Point mutations in a minibinder against a TetR family regulatory protein

The starting design was an 84-residue minibinder, modelled with its third and fourth helices lying against a largely helical surface of a bacterial TetR family regulatory protein from Pseudomonadota. All structures and binding effects described here were computed and would need confirmation by experiment.

Target sequence: MPGKTREDSQRTRDTILDAAEQVILCKGMGRTTMGDIAHAANVSRGAVYGHYKNKIDLSIAMCERAFASMEIPVRIKGESALQTLYREGIYLLRLYSEPGPVQRVLHILYLKCDESEDHLALLDIRNEWEAQRMADTEELIIEAVANAELPQTTDIKLANLYLHSLVDGIYSTLFCTNRVPEHKWEIAEKLYQAGFAGLKTLEN

Starting design: GRERLLREVLEIIREKFREAGMDPEDLREVEREVEEAFSEPDFRIPDVYEVLRHWASEGGSAAVAVSNRIVFATQKLLARMAAE

Backbone model:
């Protein structure tokens, strides 16, 4: 029956991708082999190659699965551009912090892709993730200025960089280190709220 | 429905390929494969992402970037449609 065969194949692919995430988190992208992934997934190398042509094909699939599983927030009716900016920053912090494939893949993209040339596909994926986030928030900042929620003198590019630096700094400090062992989410939210208020000060 | 989804997804693909200056023959091949995927009774959106992944894995850095743009735009489309 086609549906059952497809389900069996998908379970095997998910097992392989779960293994890939774990191995890459441990060894980094450059030192991970298809054999390592097969071993971690408890399948043969032939089984892995039956699903993925090479490490790059597998890595793209790994990232695609994570991003396809994201619950992307939509604009809430009645919500202003500034309110949407705030909520989307909170969403991004949750993606970095909540255990699962999305969190693992984002960690891999930012911390486990070394400078070796064979990670170029993942670097492109990371750069595209960043570009998409920057484009989305830029549009919202432009709208917030147009609606007088932010000063007409707002430096839009600087404000955009500021917000992303704020989110990255909170993530790095609270979730990439053990500097603050308890109440991380409460602290992240307070830091973000305080930093977000600073948007109104970023003038040309 | 599925027909609307197909139209919207194909438009996303066309837009991102043209913005990036991708080979028009590549676009036609990807469009055909996406249309075939949509015709299957058990079609799911990851089937589109599989078509894009196969194309991107042979096309180098620029193709990987375009594939990811399409994935993100498609996920946004799906979220918007689910909220309707």
């Amino acid at each position: 029956m086609p549906g059952k065969t497809r389900e069996d194949s998908q379970r095997t692919r998910d097992t392989i991708l779960d293994a890939a995430e774990q191995v890459i988190l441990c060894k980094g992208m450059g030192r991970t082999t298809m054999g390592d992934i097969a071993h971690a997934a408890n399948v043969s190398r032939g089984a892995v190659y039956g699903h993925y042509k090479n490490k790059i094909d597998l890595s793209i699939a790994m990232c695609e699965r994570a991003f396809a599983s994201m619950e992307i927030p939509v604009r809430i009716k009645g919500e202003s551009a500034l309110q949407t900016l705030y909520r989307e920053g909170i969403y991004l912090l949750r993606l970095y912090s909540e255990p699962g494939p999305v969190q693992r893949v984002l960690h891999i993209l930012y911390l486990k892709c070394d400078e070796s040339e064979d990670h170029l596909a993942l670097l492109d994926i990371r750069n595209e993730w960043e570009a998409q986030r920057m484009a989305d928030t830029e549009e919202l900042i432009i709208e917030a200025v147009a609606n007088a929620e932010l000063p007409q003198t707002t430096d839009i590019k600087l404000a955009n960089l500021y917000l992303h630096s704020l989110v990255d700094g909170i993530y790095s400090t609270l979730f990439c280190t053990n500097r603050v062992p308890e109440h991380k989410w409460e602290i992240a939210e307070k830091l973000y709220q305080a930093g977000f208020a600073g948007l109104k000060t970023l003038e040309n | 429905g599925r027909e609307r989804l197909l139209r919207e997804v194909l438009e996303i693909i066309r837009e991102k390929f043209r913005e990036a200056g991708m080979d028009p023959e590549d676009l036609r091949e990807v469009e055909r494969e996406v249309e075939e995927a949509f015709s299957e009774p058990d079609f799911r959106i990851p089937d589109v992402y599989e078509v894009l992944r196969h194309w991107a894995s042979e096309g180098g850095s620029a193709a990987v970037a375009v594939s990811n743009r399409i994935v993100f735009a498609t996920q946004k489309l799906l979220a918007r449609m689910a909220a309707e």

From the binder's fourth helix, Val64 and Asn68 rested against target Ile125, and Phe72 lay among target Phe67, Glu128, Trp129 and Gln132. Binder Arg69 and Lys76 formed salt bridges with target Glu128 and Asp136, respectively. From the third helix, Tyr49 met target Ala68, Arg53 paired with target Asp57 and Glu64, and Glu58 paired with target Lys53. Binder Asp42 and Asp47 both engaged target Arg6. Each variant was made from the current lead, initially the starting design, and compared with it.

(1) The E50R variant was predicted to bind less strongly than the current lead. Glu50, in the binder's third helix, had made no lasting contact with the target, and the variant could not be placed reliably, so contacts did not explain the loss. One possibility is that a positive charge was unwelcome near target Arg6 and Arg13. Glu50 was kept.

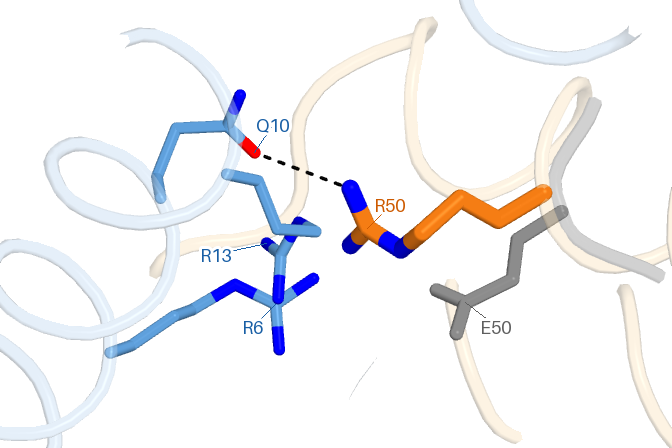
E50R is shown with target Arg6, Gln10 and Arg13, with the old side chain in gray, the new one in orange and target residues in blue. Dashes in these pictures mark polar contacts in a single prediction; the text counts only contacts that most of the models share.

(2) The computed consequence of Q75N was weakened binding. Gln75, in the binder's fourth helix, had hydrogen-bonded to the backbone of target Ala68 while resting against that residue and target Ile72. The variant had no dependable binding geometry. Asparagine carries the same amide on a side chain one carbon shorter, which may have left the backbone out of reach. Gln75 stayed.

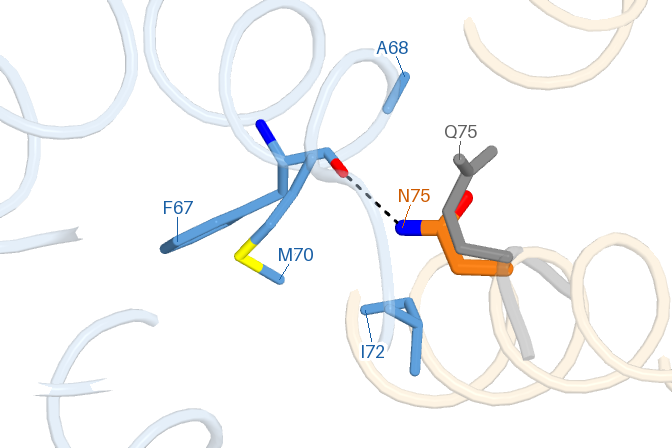
Q75N is shown with target Phe67, Ala68, Met70 and Ile72.

(3) Under A65S, the predicted affinity hardly moved. Ala65, in the binder's fourth helix, had only grazed target Glu128, whereas the serine hydroxyl formed a hydrogen bond to it. Such a bond may do little more than repay the cost of taking both groups away from water. The mutation was not adopted in this comparison.

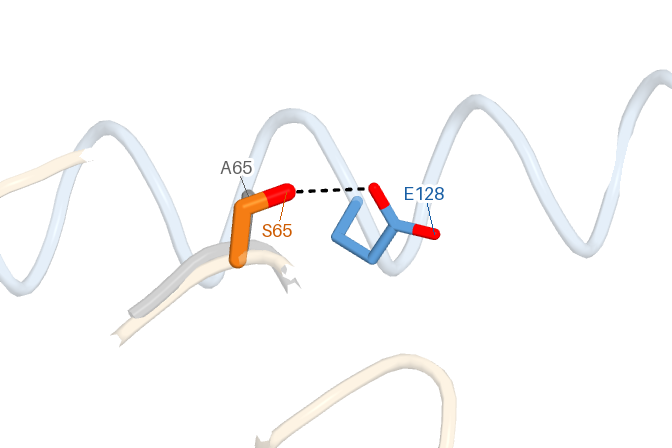
A65S is shown with target Glu128.

(4) Modelling suggested that, upon S57V, the binder gained affinity for the target. Ser57, in the binder's third helix, had made only glancing contact with target Lys53 and Asp57, while valine sat snugly against that aspartate. Its branched side chain probably filled space that serine had left open beside the neighbouring salt bridges. This variant became the current lead.

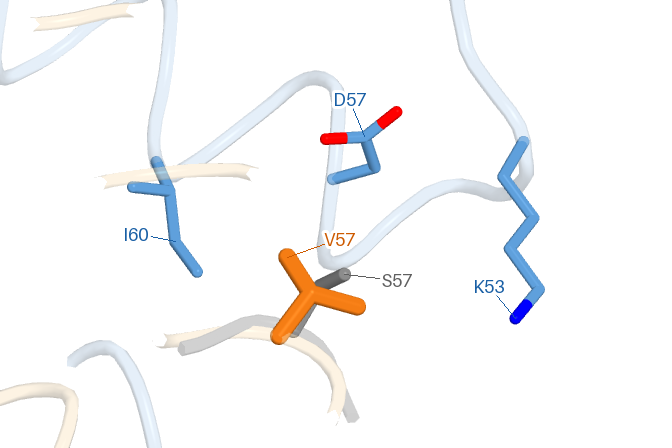
S57V is shown with target Lys53, Asp57 and Ile60.

(5) The Q75F variant was expected to bind far less strongly than the current lead. It lacked the amide through which binder Gln75 had bonded to the backbone of target Ala68, and no convincing complex emerged. A phenyl ring cannot replace that bond, and its bulk may also have crowded the target surface. The mutation was dropped.

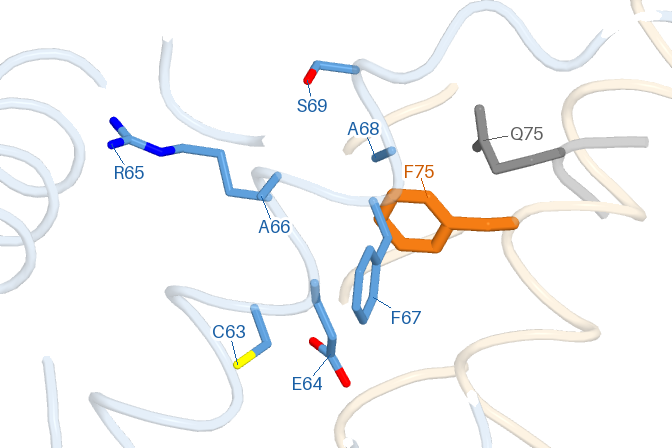
Q75F, overlaid on the earlier design's pose, is shown with the target stretch from Cys63 to Ser69.

(6) The predicted consequence of R69F was greatly weakened binding. Arg69, in the binder's fourth helix, had lain along target Glu128 and formed a salt bridge with it. With phenylalanine there, the binder's position on the target became uncertain. An uncharged ring offers a carboxylate little, so loss of the charge pair was a plausible cause. Arg69 was retained.

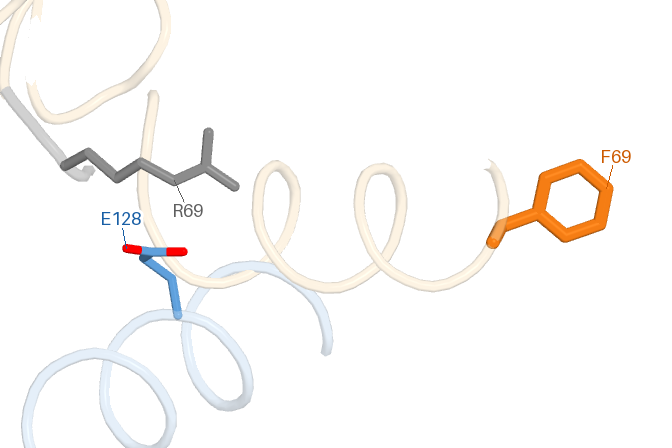
R69F, overlaid on the earlier design's pose, is shown with target Glu128.

(7) Under A65S, now made in the design carrying Val57, the computed affinity moved upward. Binder Ala65 had brushed target Glu128, and serine lightly touched both target Asp124 and Glu128, this time without a hydrogen bond. Elsewhere, binder Phe72 regained a contact with target Gln132 seen in the starting design. A small hydroxyl group may suit this acidic patch, but these light contacts did not clearly explain the gain. Because the same mutation had been neutral earlier, its benefit appeared to depend on context. The variant, with Val57 and Ser65, became the current lead.

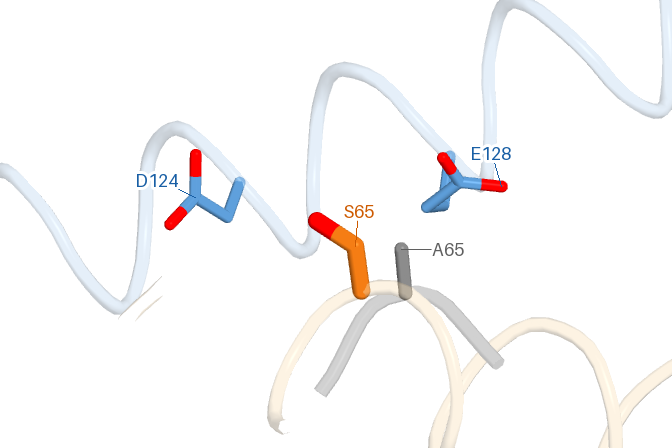
A65S is shown with target Asp124 and Glu128.

(8) Modelling indicated that, upon Y49I, the binder lost much of its affinity. Tyr49, in the binder's third helix, had leaned on target Ala68, and the isoleucine variant found no well-defined position. An aromatic ring can cover a small methyl group from across the interface, and the shorter, branched isoleucine probably could not span that gap. Tyr49 was kept.

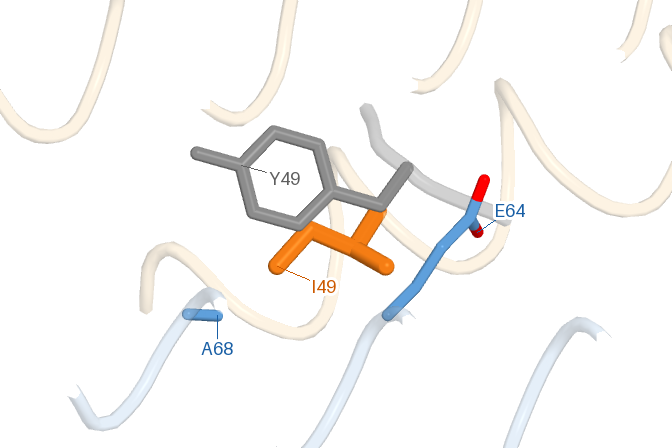
Y49I is shown with target Glu64 and Ala68.

(9) The R44W variant was predicted to bind less strongly than the current lead. Arg44, in the binder loop before the third helix, had sat near the like charge of target Arg6. Tryptophan removed that pairing and settled against target Gln10, but binder Phe72 lost its contact with target Gln132. The large ring may have shifted the binder enough to cost more than it gained locally. The lead was unchanged.

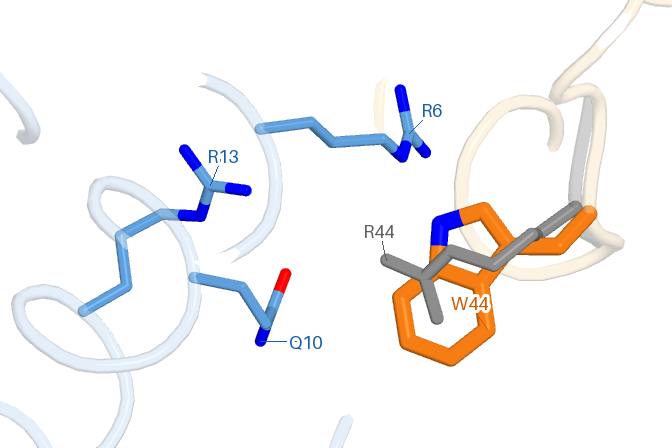
R44W is shown with target Arg6, Gln10 and Arg13.

(10) The modelled consequence of V64T was severely weakened binding. Val64, in the binder's fourth helix, had made a nonpolar contact with target Ile125, and the variant could not be positioned with any certainty. Threonine has nearly the shape of valine but exchanges a methyl for a hydroxyl, which suggested that this spot tolerated polarity poorly. Val64 stayed.

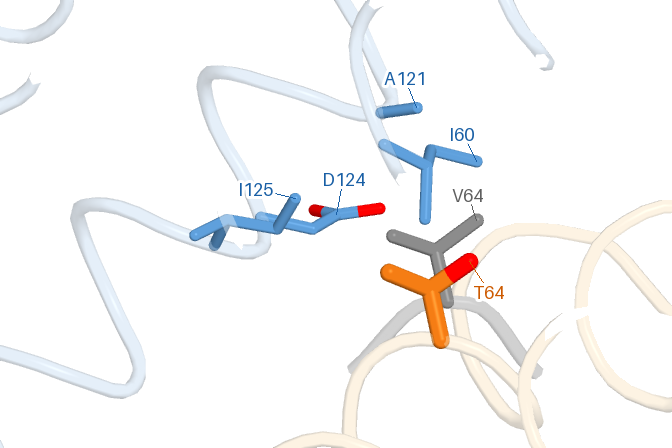
V64T is shown with target Ile60, Ala121, Asp124 and Ile125.

(11) Under V71F, the expected affinity fell sharply. Val71, in the binder's fourth helix, had only skimmed target Glu64 and Phe67, and the variant yielded no trustworthy complex. Light contact need not mean spare room, and the ring may have been too large to fit between the two proteins. The mutation was discarded.

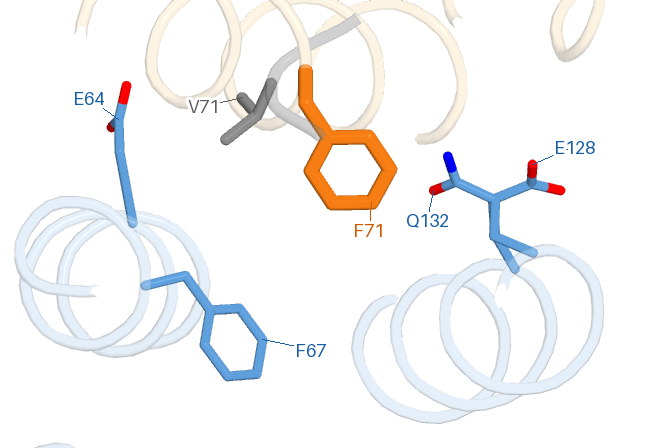
V71F is shown with target Glu64, Phe67, Glu128 and Gln132.

(12) Modelling suggested that, upon F72N, the binder lost a great deal of affinity. In the current lead, Phe72 of the fourth helix had nestled among target Phe67, Trp129 and Gln132. With asparagine, no reliable bound arrangement was found. A small polar amide presumably could not replace the broad nonpolar face offered to the target's aromatic rings. Phe72 was retained.

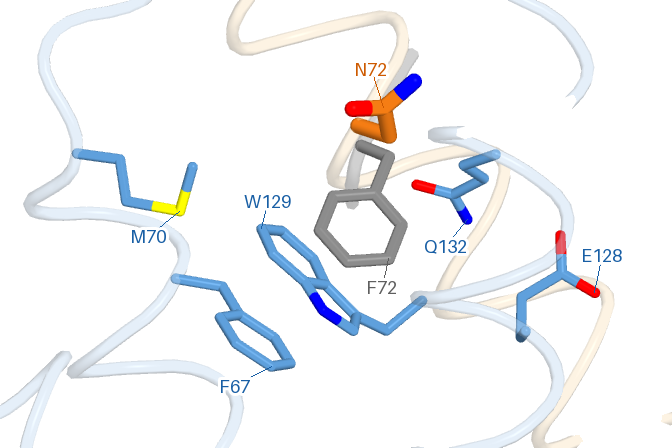
F72N is shown with target Phe67, Met70, Glu128, Trp129 and Gln132.

(13) The R44V variant was computed to bind about as strongly as the current lead. Valine removed the binder loop's positive charge near target Arg6 and kept only a faint contact with that residue. The repulsion may have been mild to begin with, as is common between flexible charges in water. The mutation was not carried forward.

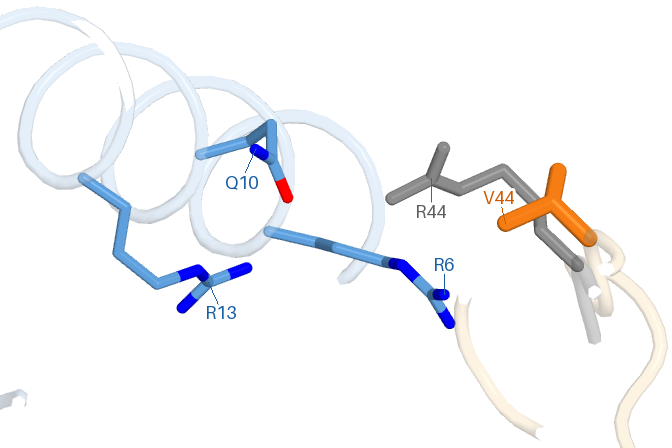
R44V is shown with target Arg6, Gln10 and Arg13.

(14) The predicted consequence of N68F was greatly strengthened binding. Asn68, in the binder's fourth helix, had rested against target Ile125 and Glu128. Phenylalanine kept the Ile125 contact and reached across to target Ile60, Cys63, Glu64 and Phe67, while binder Tyr49 gained a contact with target Glu64. The ring appeared to fill a largely hydrophobic pocket for which asparagine had been too small and polar. This variant, with Val57, Ser65 and Phe68, became the current lead.

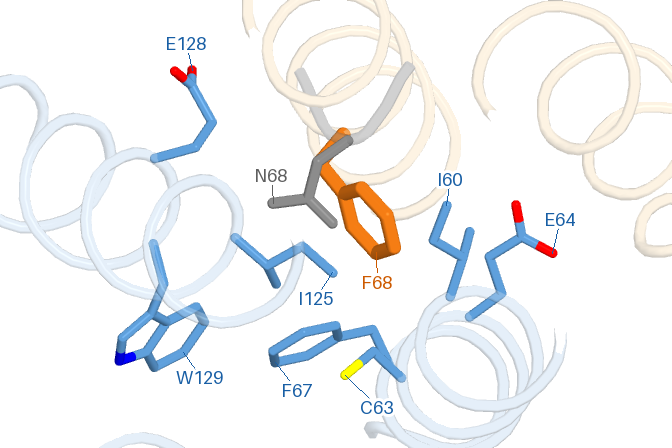
N68F is shown with target Ile60, Cys63, Glu64, Phe67, Ile125, Glu128 and Trp129.

(15) Under Q75A, the computed affinity moved downward. Alanine gave up both the backbone hydrogen bond and the close contact that binder Gln75 had made with target Ala68, and only just reached target Ile72. Binder Val64 gained a contact with target Ala121, apparently too little to compensate. Together with the asparagine and phenylalanine variants, this implied that the position needed both the length and the amide of glutamine. Gln75 was kept.

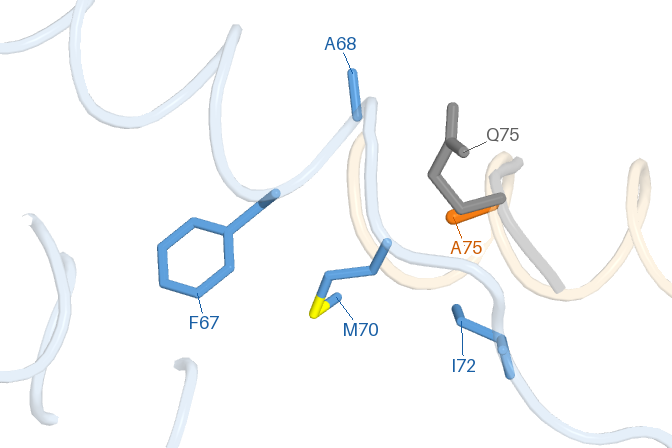
Q75A is shown with target Phe67, Ala68, Met70 and Ile72.

(16) Modelling indicated that, upon R44E, the binder retained roughly the same affinity. In the current lead, binder Arg44 had hydrogen-bonded to target Gln10 while lying near the positive charges of target Arg6 and Arg13. Glutamate merely grazed Arg6 and formed no salt bridge. Relief of the repulsion may have been offset by loss of the hydrogen bond, or neither may have mattered much. The lead was unchanged.

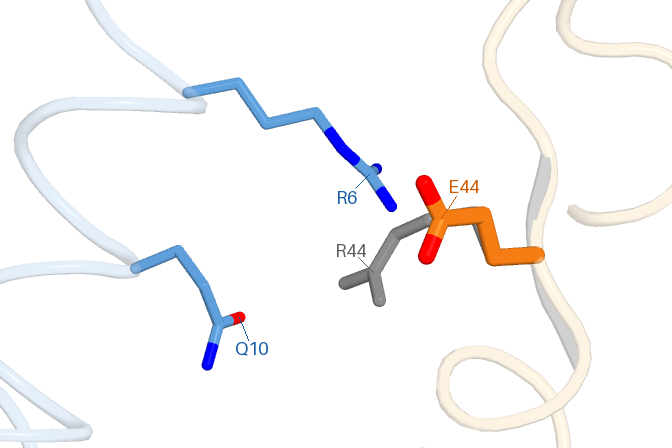
R44E is shown with target Arg6 and Gln10.

The best design overall was variant 14, which carried S57V, A65S and N68F. It was predicted to bind far more strongly than the starting design, and its interface was modelled with confidence.

Final design: GRERLLREVLEIIREKFREAGMDPEDLREVEREVEEAFSEPDFRIPDVYEVLRHWAVEGGSAAVSVSFRIVFATQKLLARMAAE

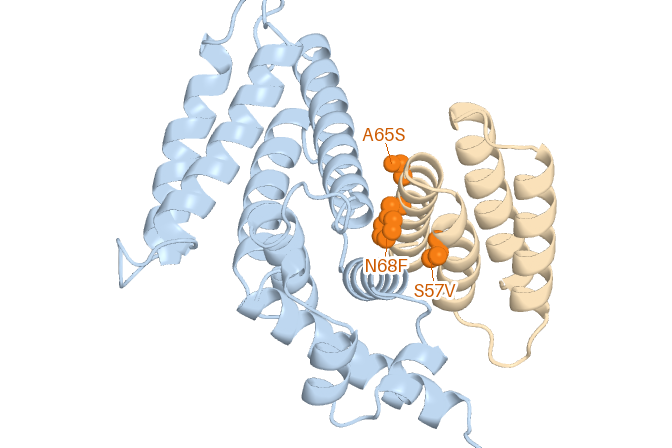
The final complex is shown with the target in pale blue, the binder in pale orange and the side chains that differ from the start as orange spheres.

The predictions favored a binder whose fourth helix presented a nonpolar core to the target. Binder Phe68 occupied the pocket lined by target Ile60, Cys63, Phe67 and Ile125, binder Phe72 met target Phe67 and Trp129, and binder Val64 covered target Ile125. Around this core, they favored Arg69 for its charge opposite target Glu128, Gln75 for its reach to the backbone of target Ala68, and the ring of Tyr49 over target Glu64 and Ala68. Valine was preferred to serine at binder position 57 and, with that valine present, serine was preferred to alanine at position 65.

In the binder, the predictions disfavored polar replacements at positions 64 and 72, phenylalanine at 69, 71 or 75, shorter side chains at 49 and 75, and arginine at 50. Loop position 44 accepted arginine, valine or glutamate about equally, but fared worse with tryptophan. Among the positions tested, added aromatic bulk improved predicted binding only at 68, where the target appeared to offer a hydrophobic pocket to receive it.